User: The target is the DUF5405 domain-containing protein.

Target sequence: MVGEIVIDARYAITLCEPTKFLNRIPNLVLNEIKFTKENERVLAVIAHYPTRVSLVNDLIHHRIYRSGINSISALVEETKRLAELCEKGFKDFHSPNLLPK

Starting binder: MDKDDHREYKRMAKESILPDEIKRLIIEVLNAKSKKERKRRLRKFLKKVDEYYEKEPLPAPPELLLIIFYMFMIT

Backbone model:
Amino acid sequence: MVGEIVIDARYAITLCEPTKFLNRIPNLVLNEIKFTKENERVLAVIAHYPTRVSLVNDLIHHRIYRSGINSISALVEETKRLAELCEKGFKDFHSPNLLPK
Amino acid sequence: MDKDDHREYKRMAKESILPDEIKRLIIEVLNAKSKKERKRRLRKFLKKVDEYYEKEPLPAPPELLLIIFYMFMIT
């Protein structure tokens, strides 16, 4: 199964399934990829998003503006890379009817 | 992609502080009736963005980057 879209070495998108305290449609989750002292890969939740647009807006802020990119051409190229990764990942989620709008 | 998404991005462009020529080009990309025509209009739009913002300090307006992201997703 794969409900994980790897953006790069730092960020990944997952789906949060409803819990016993929450019976709503699953939310998109933006995660930071971290490693323990034992070099175990773990995902640290940054935030939950009810829509793809809201997640993408925050991803752009986290990835592009925080990376030190300082030219419009470089911003466009990174935005293209992010869009292609997200488009492929959202298509490849096994249950697309579980994805929020 | 959803037709409601197209409507929302057109509204975002119209309500933005972007230059009028950039706004017009966004609408033309979103109104394209084929993938081939949308790719052509997207290239024209990106060239104009580079011309408008080549000499300006960053950051770019957030609406611009979000709209560009959407354009790449649908093309």

Reply: All structures and effects of substitutions discussed here are computed predictions, not measurements.

User: What does E54A do? The binder's E54, in helix 3, has no stable contact with the target.

Reply: It is expected to help, and this design becomes the incumbent. A54 just grazes target I72. Removing a charge beside that hydrophobic side chain may be the benefit, and alanine also suits a helix.

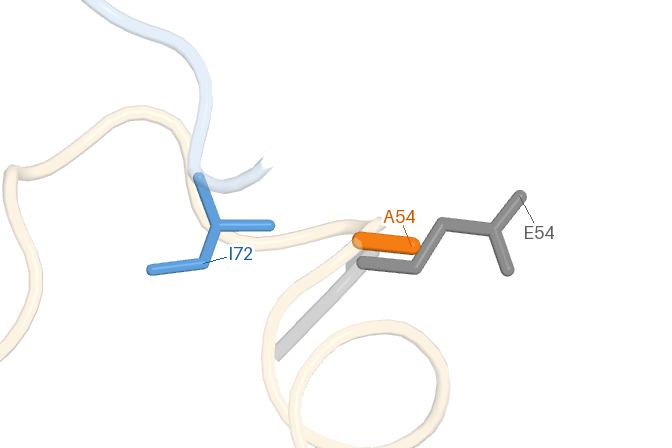
Binder E54A near target I72, with the old side chain gray, the new one orange and target residues blue. The close-ups each come from a single predicted structure, whose polar contacts are dashed; only those that persist from model to model count as bonds in the text.

User: What about L46S+L66Y? Binder L46 in helix 3 brushes target V76, and L66 in helix 4 rests against target V56 and I60.

Reply: The pair is predicted to weaken binding severely, so the incumbent stays. No reliable complex emerges. Serine may deprive the binder of hydrophobic packing, or tyrosine may be too bulky at 66.

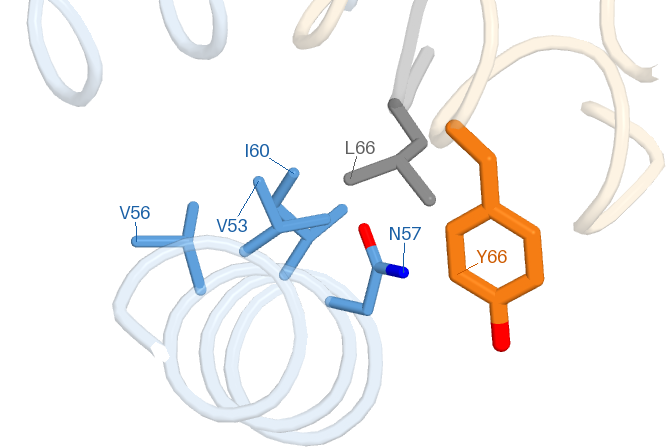
Binder L66Y with target V53, V56, N57 and I60.

User: And L65W+F72M? In helix 4, binder L65 meets target I60, Y65 and L75, while binder F72 covers target V76 and K80.

Reply: These are expected to hurt badly and are dropped. The model cannot place the binder with confidence. Tryptophan could overfill the space at 65, or methionine could be a poor substitute for a flat ring at 72.

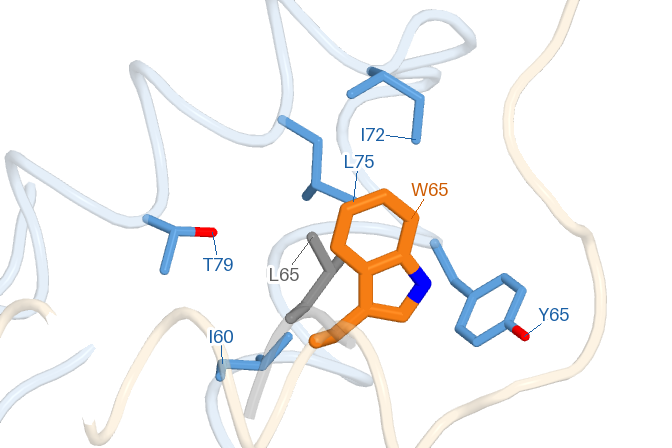
Binder L65W with target I60, Y65, I72, L75 and T79.

User: How does L46I+D50I+A60S+F69E fare? Binder L46 grazes target V76, and D50 grazes target I72 and S73. In the loop, binder A60 makes a backbone hydrogen bond with target Y65. Binder F69, in helix 4, nestles among target V56, T79, L82, A83 and C86.

Reply: The set is predicted to be very harmful and is discarded, with no dependable pose. F69E is the chemical suspect because it puts a charge into a largely hydrophobic pocket, though the others may contribute.

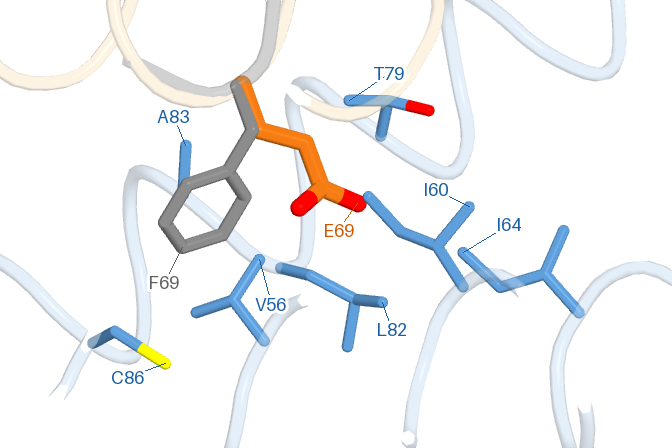
Binder F69E, overlaid on the incumbent's pose, with target V56, I60, I64, T79, L82, A83 and C86.

User: What happens with K14E+A60V? Binder K14 in helix 1 makes no lasting target contact, and A60 has that backbone bond to target Y65.

Reply: Together they are predicted to strengthen binding, and both are kept. V60 preserves the bond, while E14 stays off the interface. Binder L58 now lies against target N70 and L75, although binder Y9 loosens from target V53. Valine may settle the loop, but its effect is not separated from the charge reversal.

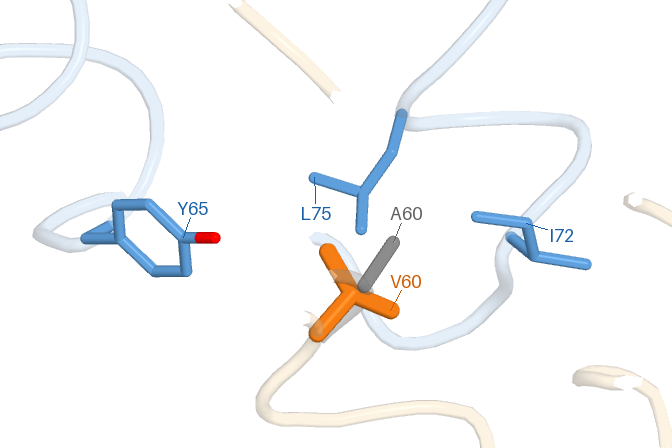
Binder A60V with target Y65, I72 and L75.

User: What about D4E+P62V? Binder D4 in helix 1 is clear of the target, and P62, early in helix 4, lightly touches target H61 and Y65.

Reply: This is expected to hurt, so neither is adopted. V62 packs against target H61, and E4 gains no partner. The contacts don't explain the setback.

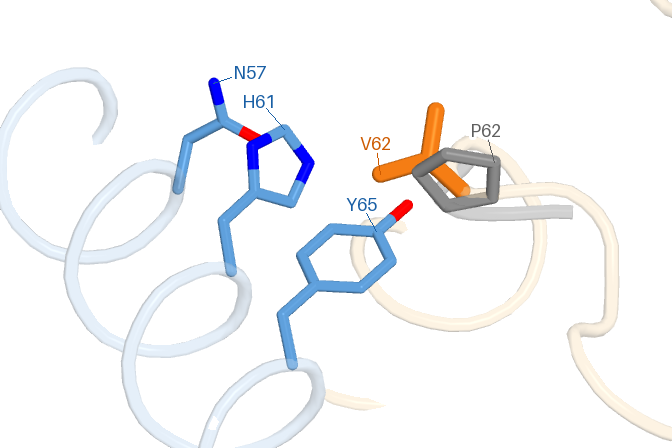
Binder P62V with target N57, H61 and Y65.

User: And Y9F+L58I+P61Q+L66F? Binder Y9 skims target V53. In the loop, L58 lies on target N70 and L75, and P61 grazes target Y65. Binder L66 contacts target V56, N57 and I60.

Reply: Binding is predicted to weaken sharply, and the incumbent stands. There is no trustworthy pose to inspect. Both variants with a ring at binder position 66 fare badly, which hints at crowding, but here the loop changes could also be responsible.

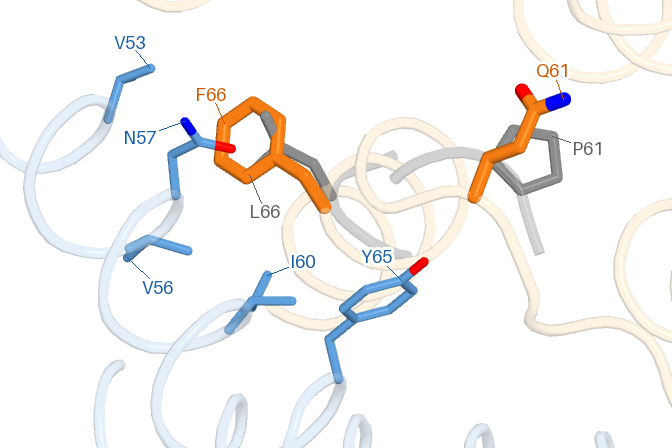
Binder L66F and P61Q with target V53, V56, N57, I60 and Y65.

User: What does R43E+P62V do? Binder R43 in helix 3 has no regular target contact, and P62 brushes target H61 and Y65.

Reply: The pair is predicted to be harmless but no improvement, so the incumbent remains. V62 packs against both target residues, and binder Y9 regains target V53. Meanwhile binder L65 loses target L75, and binder F72 loses target V76. The gains and losses may cancel.

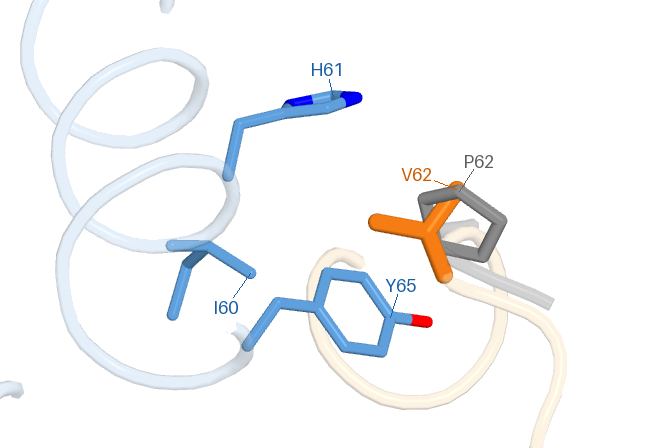
Binder P62V with target I60, H61 and Y65.

User: What if that pair is extended to M12I+E15K+R43E+P62V? Binder M12 and E15, in helix 1, have no persistent target contacts either.

Reply: The combination is expected to help and becomes the incumbent. I12 grazes target V53, and binder Y9 packs there too. V62 meets target H61 and Y65, with a backbone hydrogen bond to the latter. K15 and E43 stay off the interface, while binder L65 loses target L75 and binder L66 loses target N57. Since R43E+P62V alone is neutral, the helix 1 changes seem to matter, perhaps by seating that helix against target V53.

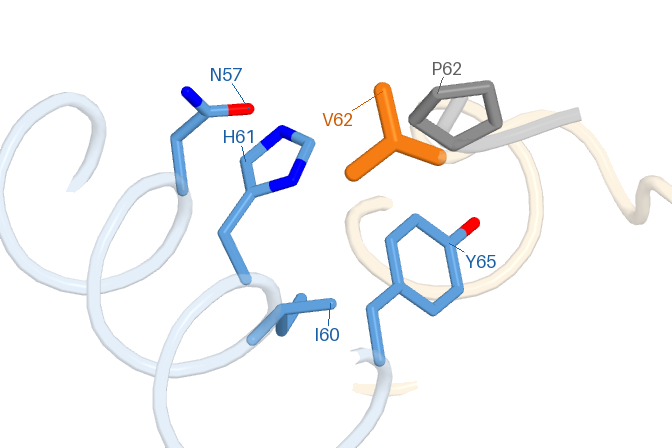
Binder P62V with target N57, I60, H61 and Y65.

User: How about L66N+F72W? Binder L66 sits on target V56 and I60, and binder F72 on target K80.

Reply: They are predicted to leave binding about the same and are not kept. The new side chains retain those contacts, and N66 adds a hydrogen bond to the backbone of target V53. Binder I12 and V62 pack more extensively, but binder F69 loses target T79. Position 66 apparently accepts a compact polar residue, and 72 a larger ring.

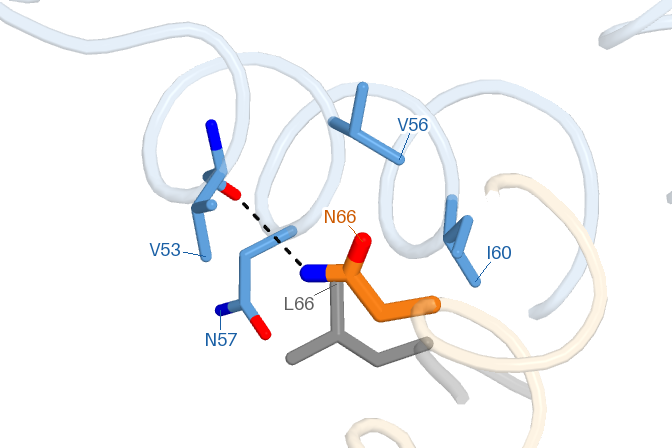
Binder L66N with target V53, V56, N57 and I60.

User: And V49T+A54L+L65F+F69M? Binder V49 packs against target I72, which A54 grazes. Binder L65 touches target I60 and Y65, and F69 fills the pocket of target V56, T79, L82, A83 and C86.

Reply: A large weakening of binding is predicted, with no convincing complex, and the set is dropped. Methionine may fill the pocket less well than a ring, or the helix 3 changes may disturb packing around target I72. No single substitution can be blamed.

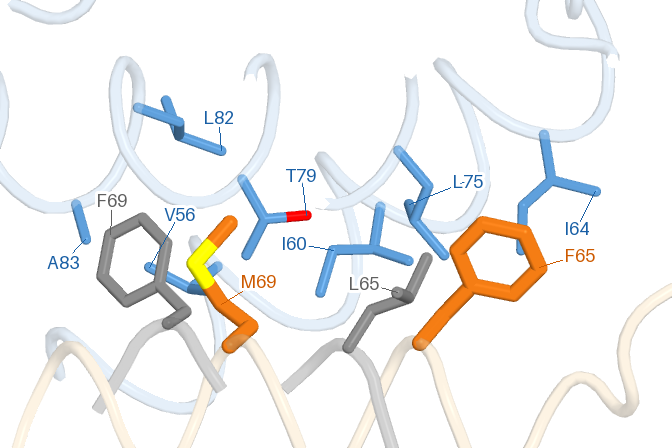
Binder F69M and L65F with target V56, I60, I64, L75, T79, L82 and A83.

User: What does Y53S do alone? Binder Y53 in helix 3 leans on target I72.

Reply: It is expected to hurt greatly, so tyrosine stays. The binder no longer has a well-defined placement. Serine is probably too small and polar to cover target I72, and the ring may also brace the binder's own fold.

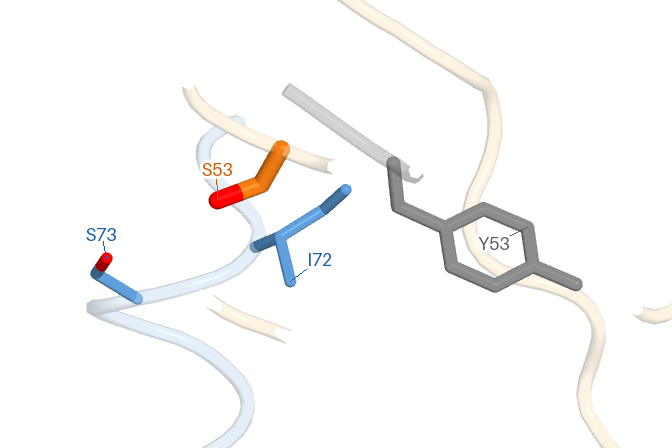
Binder Y53S with target I72 and S73.

User: What about I27R+E63D? Neither binder I27 in helix 2 nor E63 in helix 4 stays in contact with the target.

Reply: The pair is predicted to be helpful and joins the incumbent. Neither new residue engages the target. Elsewhere, binder D2 forms a salt bridge with target R52, binder D5 packs against that arginine, and binder L46 settles on target V76, while binder M73 loses target F90. Any benefit appears indirect, perhaps through a shift in the helices.

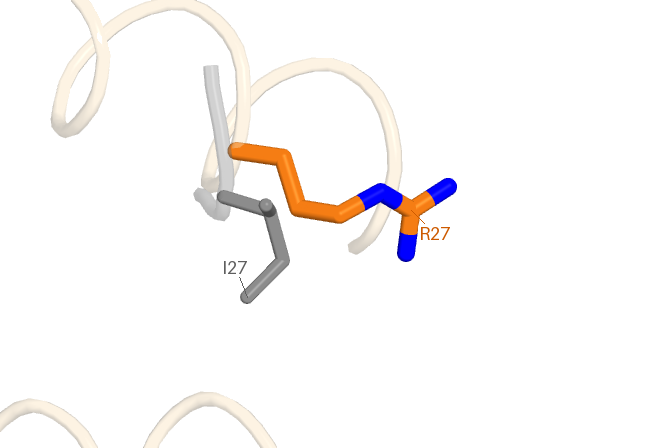
Binder I27R, with no target residue close enough to draw.

User: And V29A+R41K? Binder V29 in helix 2 and R41 in helix 3 also lack stable target contacts.

Reply: These are expected to make little difference, and the incumbent holds. Both positions remain off the interface, which may explain the tolerance. Binder M73 trades target A83 for F90, and binder L46 slips from target V76.

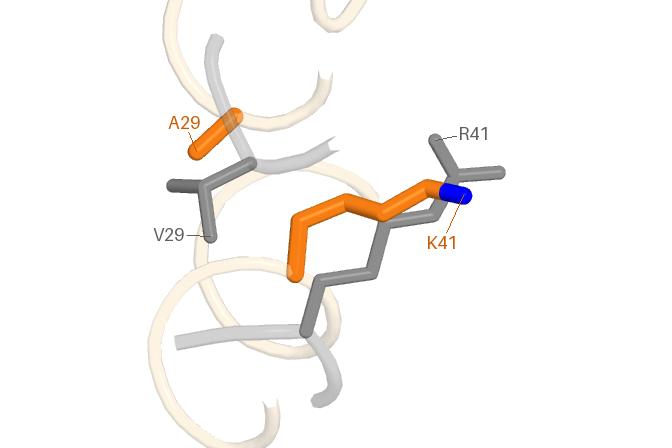
Binder V29A and R41K, with no target residue close enough to draw.

User: What happens with V62R+L65F? Binder V62 lies against target H61 and Y65, and binder L65 against target I60, I64 and Y65.

Reply: They are predicted to strengthen binding, giving a new incumbent. R62 keeps the packing, and F65 reaches target I64, Y65, I72, L75 and V76. Binder P61, R62 and F65 make backbone hydrogen bonds with target Y65, while binder V60 loses its bond and its hold on target I72. Binder F69 gains target I60, binder F72 gains target T79, and binder D5 loosens from target R52.

The ring at 65 plausibly fills this hydrophobic patch better than leucine, though arginine may share the credit. The poor result in round 11, which also includes L65F, may therefore stem from the accompanying substitutions.

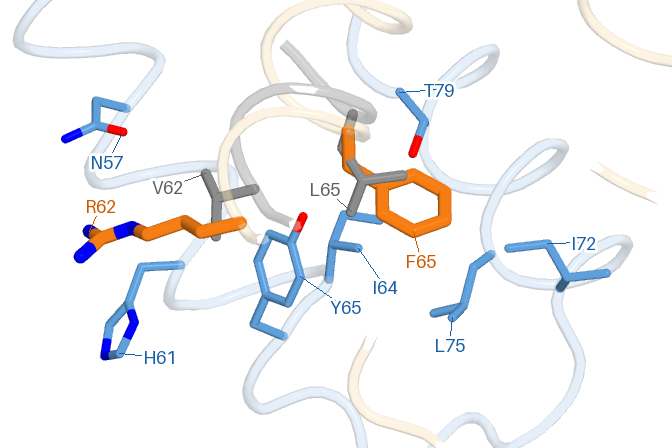
Binder L65F and V62R with target N57, H61, I64, Y65, I72, L75 and T79.

User: How does Y9D+A54V+V60E+F69L fare? Binder Y9 rests on target V53, A54 grazes target I72, and V60 skims target Y65 and I72. Binder F69 sits among target V56, I60, L82, A83 and C86.

Reply: The set is predicted to be strongly harmful and is discarded. The binder's position becomes uncertain. New charges beside hydrophobic surfaces could be responsible, as could leucine underfilling the pocket.

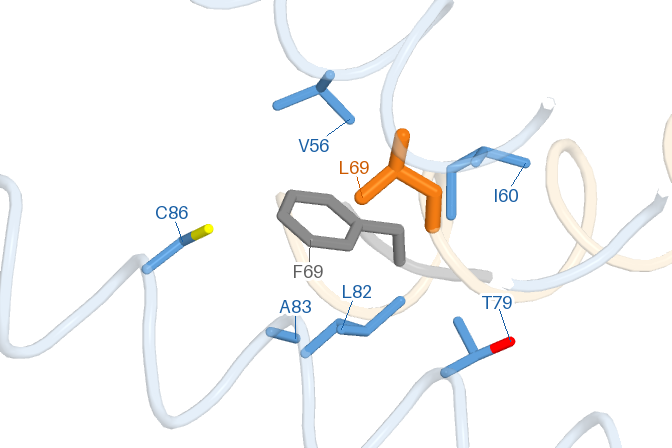
Binder F69L, overlaid on the incumbent's pose, with target V56, I60, T79, L82, A83 and C86.

User: What about K15E+A54E+R62P+F65L, which restores starting residues? Binder K15 is off the interface, and A54 grazes target I72. Binder R62 contacts target H61 and Y65, and F65 spans target I64, Y65, I72, L75 and V76. Both make backbone bonds with target Y65.

Reply: Reverting is expected to hurt, so the incumbent is retained. E15 stays clear and E54 grazes target I72. P62 keeps the packing, L65 reaches only target I60, Y65 and L75, and neither keeps the hydrogen bond. Binder V60 recovers its bond, but binder F69 loses target I60 and binder F72 loses target T79. Thinner packing along helix 4 may contribute, as may the restored charge at 54.

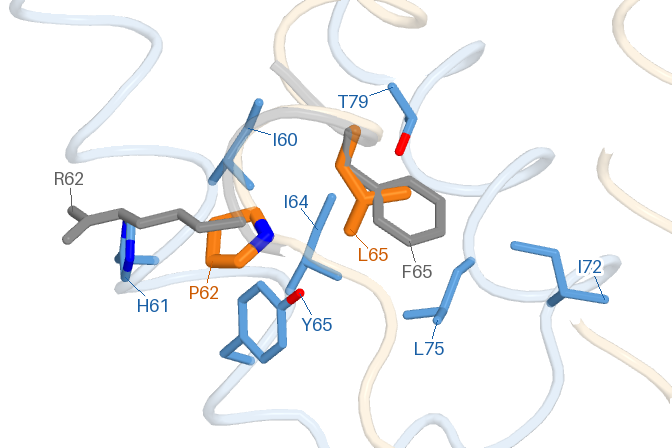
Binder F65L and R62P with target I60, H61, I64, Y65, I72, L75 and T79.

User: And D50E+F69L? Binder D50 lightly touches target I72, and F69 occupies the pocket of target V56, I60, L82, A83 and C86.

Reply: This is expected to hurt severely and is not adopted. No credible pose results. D50E is a conservative change at a marginal contact, so losing the ring is the likelier cause, although it is not isolated.

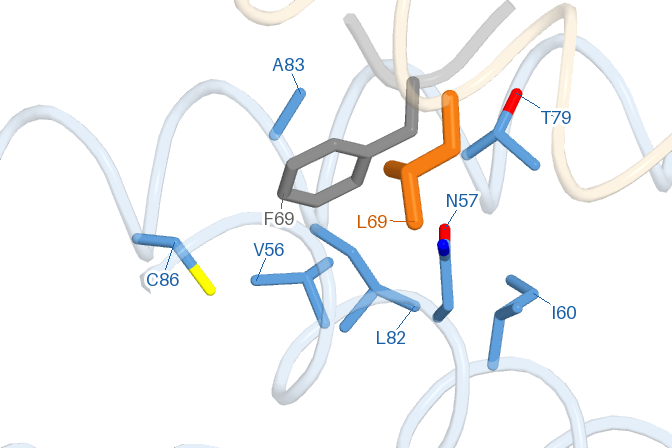
Binder F69L with target V56, N57, I60, T79, L82, A83 and C86.

User: Which design is best overall?

Reply: The round 15 design, which carries M12I+K14E+E15K+I27R+R43E+E54A+A60V+P62R+E63D+L65F. It is predicted to bind far more strongly than the start, with a confidently modelled interface.

Final binder: MDKDDHREYKRIAEKSILPDEIKRLIREVLNAKSKKERKRRLEKFLKKVDEYYAKEPLPVPRDLFLIIFYMFMIT

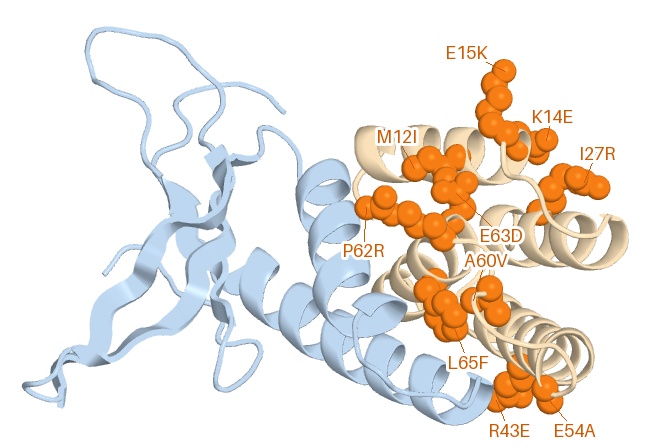
The whole final complex, with the target pale blue, the binder pale orange and side chains that differ from the start as orange spheres.

User: What does this target want from a binder?

Reply: The predictions favor a helix that lays aromatic side chains along the target's hydrophobic face. Binder F69 fills the pocket of target V56, I60, L82, A83 and C86. Every variant replacing it fares much worse, though always with other changes. They also favor phenylalanine at binder position 65, paired with R62, and a ring at 72 over target K80. Binder I68 and M73 extend this nonpolar surface, and the backbone around binder positions 61 to 65 hydrogen-bonds with target Y65.

Beside target I72, the predictions favor keeping binder Y53, with alanine rather than glutamate at 54. At the edge, binder D2 and D5 supply acidic partners for target R52, while Y9 covers target V53.

The clearest thing to avoid is shrinking binder Y53 to serine. Replacing binder F69, or introducing a ring at 66 or tryptophan at 65, also looks risky, although that evidence comes only from combined substitutions.